Target, a Bacteroidota protein of the polyketide cyclase / dehydrase and lipid transport family: MEVKKEIIVNKSITEVWEVLGNQYGEAYKWARGLYHSEAHGLPKISGAICSNRTCDTSFGKLQEEVRVFKANEQLSYEVVKGFPSFIETGVNNWYLNEIGANRTKVTMHFVGKTEGFMGVIMGPMMKMNLKKGLGQALSDFKFYVENDKPSPEKLKDNKKNSKKLKAVA

Starting design, a 75-residue minibinder: SYVDGFKTMSRDGQAALLDHLLRGFIEHTADYEQNVAHNEKADVEDTDADLAEDYEEAQAMADQFRKLAEAYAAQ

This is the structural model for those sequences.
Amino acid sequence: MEVKKEIIVNKSITEVWEVLGNQYGEAYKWARGLYHSEAHGLPKISGAICSNRTCDTSFGKLQEEVRVFKANEQLSYEVVKGFPSFIETGVNNWYLNEIGANRTKVTMHFVGKTEGFMGVIMGPMMKMNLKKGLGQALSDFKFYVENDKPSPEKLKDNKKNSKKLKAVA
Amino acid sequence: SYVDGFKTMSRDGQAALLDHLLRGFIEHTADYEQNVAHNEKADVEDTDADLAEDYEEAQAMADQFRKLAEAYAAQ
């Protein structure tokens, strides 16, 4: 399955990359449904800040490995732990394109594969949820980069899930 | 087939799966107009092709749910 969404961020490509790539481990600061994240391990890819990231999400813990780290161009990471068994593969790809001095097009492209009869049954629902989640993630990312603070929707989500935030802290 | 795989599950497991699918479909329908309006306001790109795909996928999910519910009732 594939889901692709785009948004325009009214900041320079280097400002966008600062949050996306250089602060890769700090995504919990802007993404709703993500209550902690942390960069780990020595970089396996030149220029990367880490080899992997752990994420404490509304649906459980994930571990992601960095696959591409090209400053101001592309961040890609693969989920290697935390998906249900009917999910065979899942890769998140982020692309940046400069369209003006203070205008950056941000594209997020998820590529995944399901397996077994449960993958056939659950796959369509997963794709629908992912379409919603990617749109929300891009909206939260835009708000954070442009305003240097979490979106109102992220703050509401944090308040609703305050126990998860305290346990992580 | 996925129906054959579904039939290998326990009755309780089958009921829980149908409930999960139904709840997910209801939630998606309730959120759909808000998500489209939100994406337009935030400049998140949705095309006419994306909307047609969404409709076809919703119809396929409903047909899949119907087939599983029929298999459940026939046992």
């Amino acid at each position: 399955m594939e889901v692709k969404k785009e948004i325009i961020v009214n900041k320079s490509i280097t400002e966008v990359w600062e949050v996306l790539g250089n602060q890769y481990g700090e995504a919990y600061k802007w993404a709703r449904g993500l209550y902690h994240s942390e960069a780990h391990g020595l970089p396996k890819i030149s220029g990367a800040i880490c080899s992997n990231r752990t994420c404490d999400t509304s649906f459980g813990k994930l571990q992601e490995e960095v696959r591409v780290f090209k400053a101001n161009e592309q961040l890609s990471y693969e989920v290697v732990k935390g998906f249900p068994s009917f999910i065979e593969t899942g890769v998140n790809n982020w692309y940046l394109n400069e369209i003006g001095a203070n205008r950056t097009k941000v594209t997020m492209h998820f590529v995944g594969k399901t397996e077994g009869f449960m993958g056939v049954i659950m796959g369509p629902m997963m794709k629908m949820n992912l379409k919603k989640g990617l749109g929300q993630a891009l909206s939260d990312f835009k708000f954070y980069v442009e305003n240097d603070k979490p979106s109102p929707e992220k703050l509401k989500d944090n308040k609703k899930n305050s126990k998860k935030l305290k346990a992580v802290a | 087939s996925y129906v054959d795989g579904f039939k290998t599950m326990s009755r309780d497991g089958q009921a829980a799966l149908l409930d999960h699918l139904l709840r997910g479909f209801i939630e998606h329908t309730a959120d759909y107009e808000q998500n489209v309006a939100h994406n337009e306001k935030a400049d998140v790109e949705d095309t006419d092709a994306d909307l047609a795909e969404d409709y076809e996928e919703a119809q396929a999910m409903a047909d899949q749910f119907r087939k599983l519910a029929e298999a459940y009732a026939a046992q």

The site is mainly a helical stretch of the target, running from a hydrophobic patch (F117, M118, V120, I121, M122) through P124, M125 and M128, with K127, K131 and K132 alongside. The binder's three helices cover this stretch, while the loop between helices 2 and 3 reaches target S139 and strand residues K5 to I7. All structures and binding outcomes here are computed predictions, not measurements. Each mutant is made from, and compared with, the working design, meaning the best so far.

## Mutant 1: A42L

With A42L, predicted binding holds about steady. Binder loop residue A42 only grazes target I7, S139 and K142. Leucine rests against S139, but binder V44 loses contact with target K5, perhaps an even trade. The starting design stays.

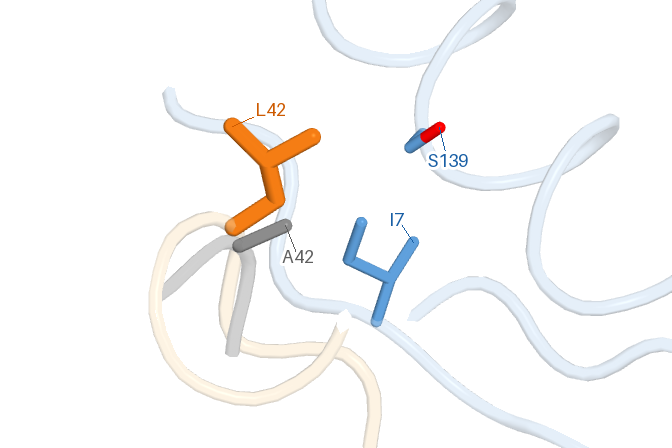
A42L beside target I7 and S139, with the old side chain gray, the new one orange and target residues blue. Only one of the repeated predictions is pictured each time, with dashes for its possible hydrogen bonds; a bond that most other predictions lack is treated as absent in the text.

## Mutant 2: G5D/H28F

Relative to the working design, G5D/H28F is predicted to make a far poorer binder. In helix 1, aspartate presses on target F117, which glycine hardly reached; in helix 2, phenylalanine keeps histidine's contact with target M128. Elsewhere, new contacts form with target M125 and M128, while one with M118 and a salt bridge to K127 disappear. A charge against the hydrophobic patch may be costly, but neither change is tested alone. Both are dropped.

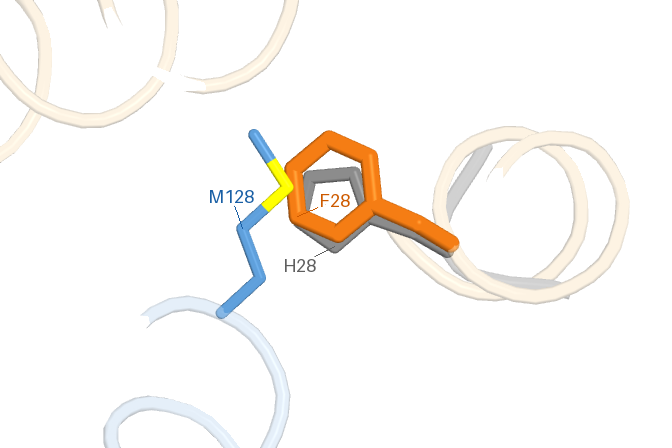
H28F beside target M128.

## Mutant 3: Y2Q

Under Y2Q, modelled binding is far worse. The helix 1 tyrosine lies across target F117, V120 and I121, a surface that smaller, polar glutamine probably covers poorly. The mutant cannot be placed reliably on the target, so its contacts are unknown. Y2 stays.

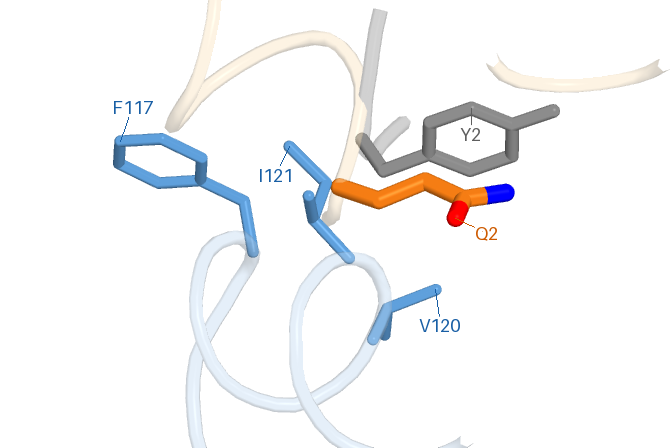
Y2Q laid onto the earlier design's pose, with target F117, V120 and I121.

## Mutant 4: E45D

In the presence of E45D, computed binding appears essentially unaffected. Binder E45 makes a backbone hydrogen bond with target E6, although their negative charges sit close. With aspartate the pose shifts, and loop residues 44 to 46 lose their contacts with target K5, E6 and I7. This suggests that the strand adds little overall. The change is not kept.

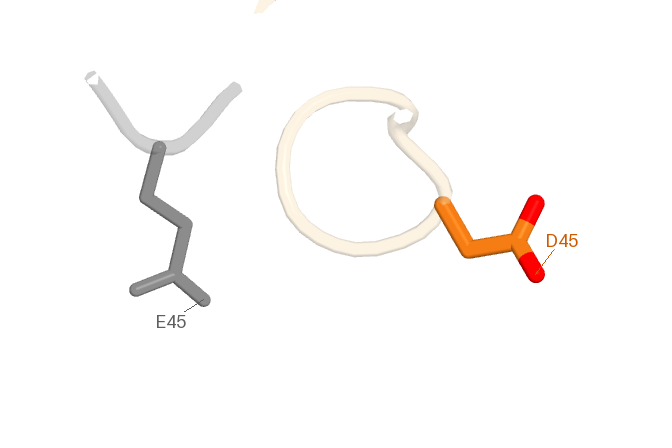
E45D, with the old binder laid onto the new pose and no target residue close enough to draw.

## Mutant 5: D54W

According to the prediction, the D54W mutant binds much like the working design. This helix 3 position exchanges a salt bridge to target K131 for packing against M128. Binder E53 now leans on target K131, and binder D50 replaces D46 as the partner of target K5. Gains and losses may cancel, and D54 remains.

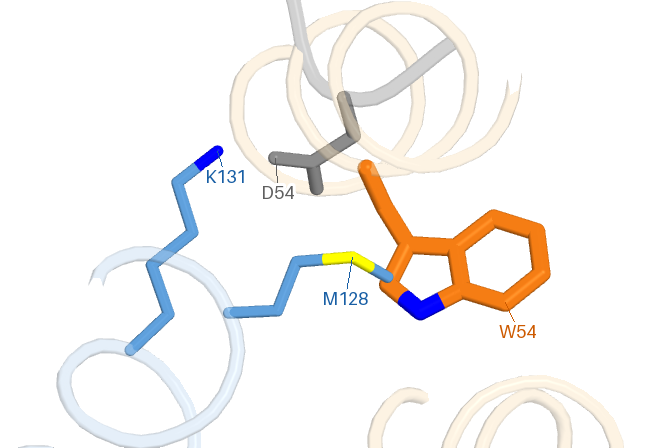
D54W beside target M128 and K131.

## Mutant 6: L21S

L21S seems to hurt predicted binding. The helix 2 leucine sits against target I121, whereas serine only brushes M125. Losing that hydrophobic contact plausibly outweighs a new one between binder A42 and target S139. L21 stays.

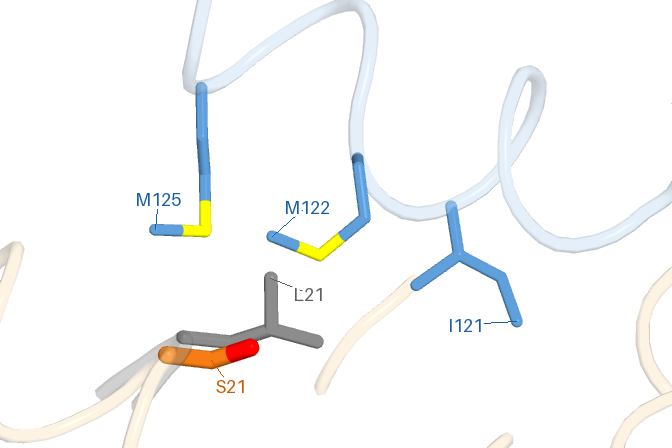
L21S beside target I121, M122 and M125.

## Mutant 7: E57L

With E57L, predicted binding improves. The helix 3 glutamate forms salt bridges with target K127 and K131. Leucine gives these up but nestles among P124, M128 and both lysines, and further contacts appear with target M125, G135 and S139. Lysine has a long hydrocarbon stem, so this spot may reward nonpolar packing more than charge pairing. E57L enters the working design.

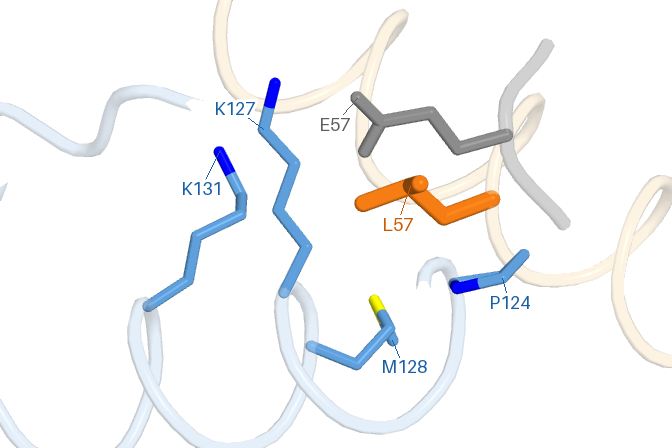
E57L beside target P124, K127, M128 and K131.

## Mutant 8: L68K

Relative to the working design, L68K is expected to make a far poorer binder. The helix 3 leucine contacts target I121, and lysine would presumably bring an unpaired charge to the hydrophobic patch. No dependable pose is available to check this reading. L68 stays.

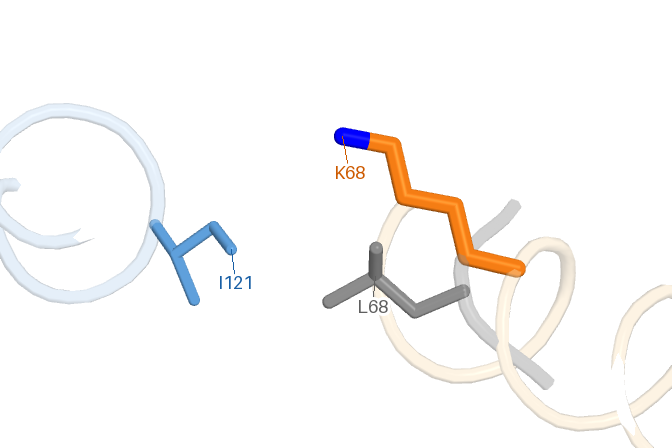
L68K laid onto the earlier design's pose, with target I121.

## Mutant 9: E45K

Under E45K, modelled binding is about the same. Lysine removes the like-charge pairing with target E6, but loses the backbone hydrogen bond and scarcely reaches that residue. Contacts elsewhere with target R32, K131 and G135 also lapse. Charge at this loop position seems unimportant, and the change is not kept.

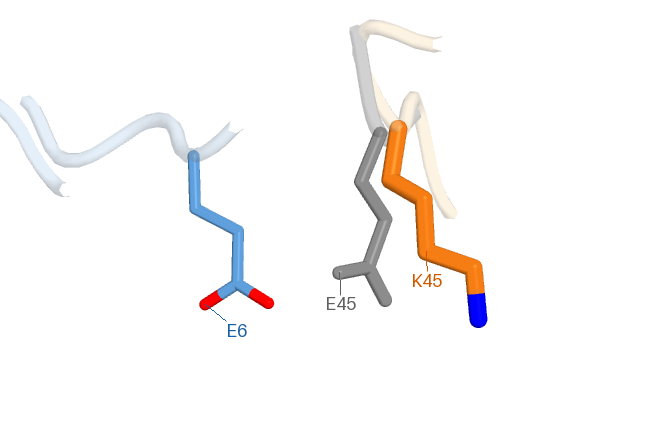
E45K beside target E6.

## Mutant 10: Q64I

In the presence of Q64I, computed binding appears enhanced. The helix 3 glutamine lies against target I121 and P124 and hydrogen-bonds to the backbone of V120. Isoleucine loses the bond and keeps the packing. No new contact explains the gain, though a nonpolar side chain is probably easier to bury here than an amide. Q64I joins E57L in the working design.

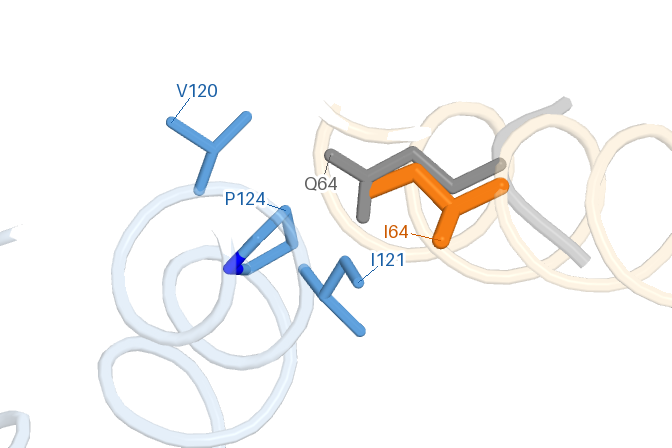
Q64I beside target V120, I121 and P124.

## Mutant 11: G24P/E53N

According to the prediction, G24P/E53N binds far worse than the working design. Proline makes fuller contact with target M125 than glycine does, but sits within helix 2, where it cannot donate a backbone hydrogen bond. In helix 3, asparagine loses glutamate's salt bridges to target K127 and K131. Binder H38 also parts from target R32 and E153. Helix strain, lost charge pairing or both could be responsible. Neither change is kept.

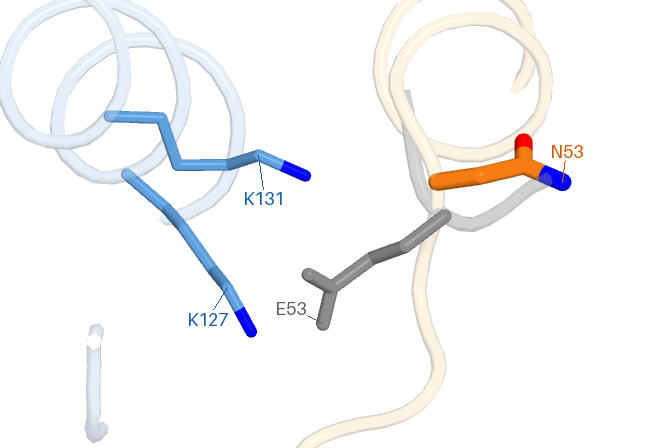
E53N beside target K127 and K131.

## Mutant 12: E45F/L68F

E45F/L68F seems to hurt predicted binding severely. Binder F45 keeps the backbone bond to target E6. Binder F68 reaches target F117 as well as I121, while binder Y2 loses target V120, and binder M9 and L17 lose target M118. Since position 45 tolerates other changes, crowding by the ring at 68 is the likelier cause, though it is not isolated. Both are dropped.

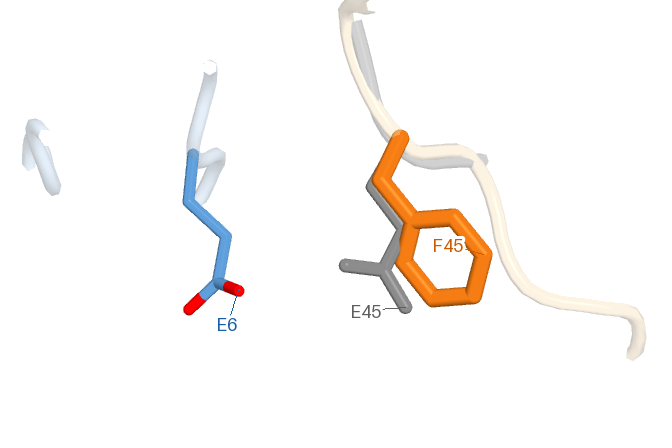
E45F beside target E6.

## Mutant 13: L21P/E45K

With L21P/E45K, predicted binding worsens sharply. Proline loses leucine's contacts with target I121 and M125, and lysine loses the backbone bond to E6. Despite some new packing elsewhere, binder L17, H28 and D31, all on helix 2, let go of target M118, M128 and K132, respectively. E45K alone makes little difference in mutant 9, which points to proline disturbing the helix. The working design is unchanged.

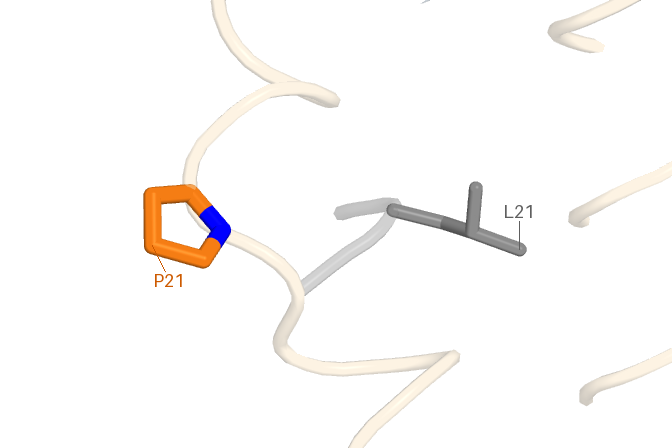
L21P, with the old binder laid onto the new pose and no target residue close enough to draw.

## Mutant 14: N39P/A58L

Relative to the working design, N39P/A58L is predicted to make a better binder. In helix 3, leucine reaches target M128, where alanine had no lasting contact. In the loop, proline gives up asparagine's faint contacts with target K5 and G135. Binder D43 gains a salt bridge to target R32 and packing on G135 and Q136, while binder N35 and H38 lose contacts. Better coverage of M128, a reshaped loop or both may account for the gain. Both changes are carried forward.

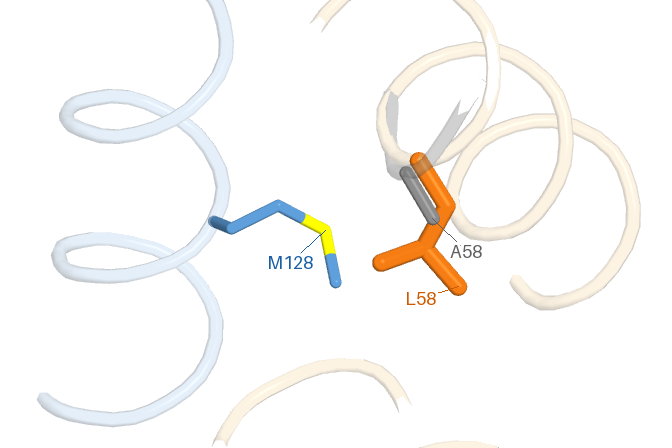
A58L beside target M128.

## Mutant 15: S1M

Under S1M, modelled binding is essentially unchanged. Neither serine nor methionine at the binder's N-terminus holds a contact with the target, which likely explains the result. S1 remains.

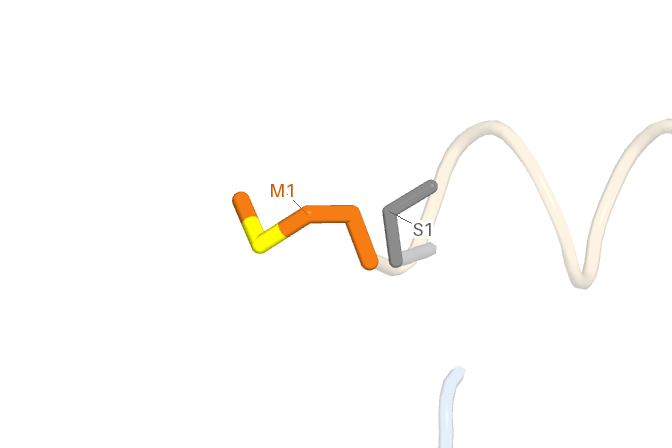
S1M, with no target residue close enough to draw.

## Mutant 16: D43E

In the presence of D43E, computed binding appears about equal. The longer loop side chain keeps the salt bridge to target R32 and adds a hydrogen bond to S139, but leaves G135 and Q136 and approaches the like-charged D140. These effects may offset one another, and D43 stays.

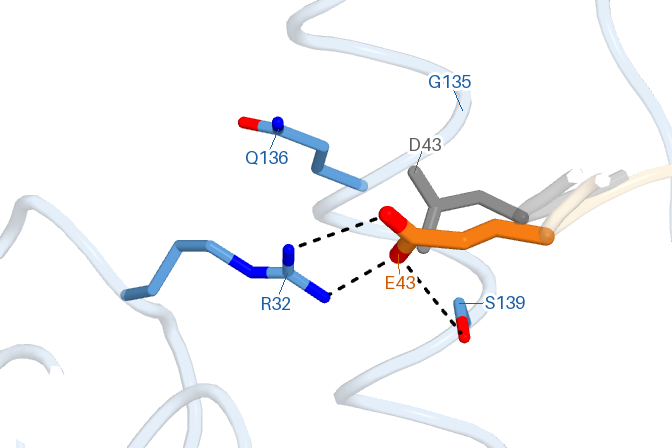
D43E beside target R32, G135, Q136 and S139.

## The final design

The best design overall carries N39P/E57L/A58L/Q64I. It is predicted to bind far better than the start, and its interface is modelled with confidence.

Final sequence: SYVDGFKTMSRDGQAALLDHLLRGFIEHTADYEQNVAHPEKADVEDTDADLAEDYELLQAMADIFRKLAEAYAAQ

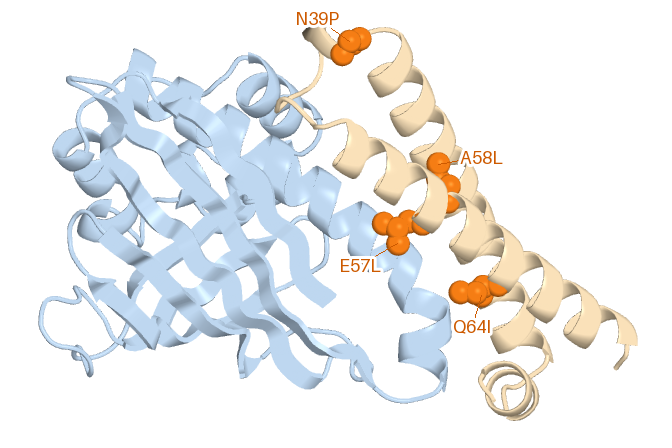
The whole final complex, with the target pale blue, the binder pale orange and side chains that differ from the start as orange spheres.

## What the target wants

The predictions favor continuous nonpolar coverage of the target from F117 to M128. At the patch around target I121, they favor an aromatic side chain at binder position 2 and leucines at 21 and 68; binder M9 and L17 also sit there but are untested. Along helix 3, they favor aliphatic side chains at 57 and 64, facing target I121, P124 and M128, even at the cost of salt bridges or a hydrogen bond. Binder L58 extends that surface, though it is assessed only together with P39.

Around this core, binder E27, D31, D43, E53 and D54 pair with target R32, K127, K131 and K132. An acidic rim therefore looks suitable, although the bridge from position 54 is replaceable. Binder positions 1, 42 and 45 tolerate the single changes tried, and 43 accepts either acid. The predictions argue against polar or charged replacements facing the hydrophobic patch and, less certainly because the evidence comes from paired changes, against a bulky ring at 68 or proline within helix 2.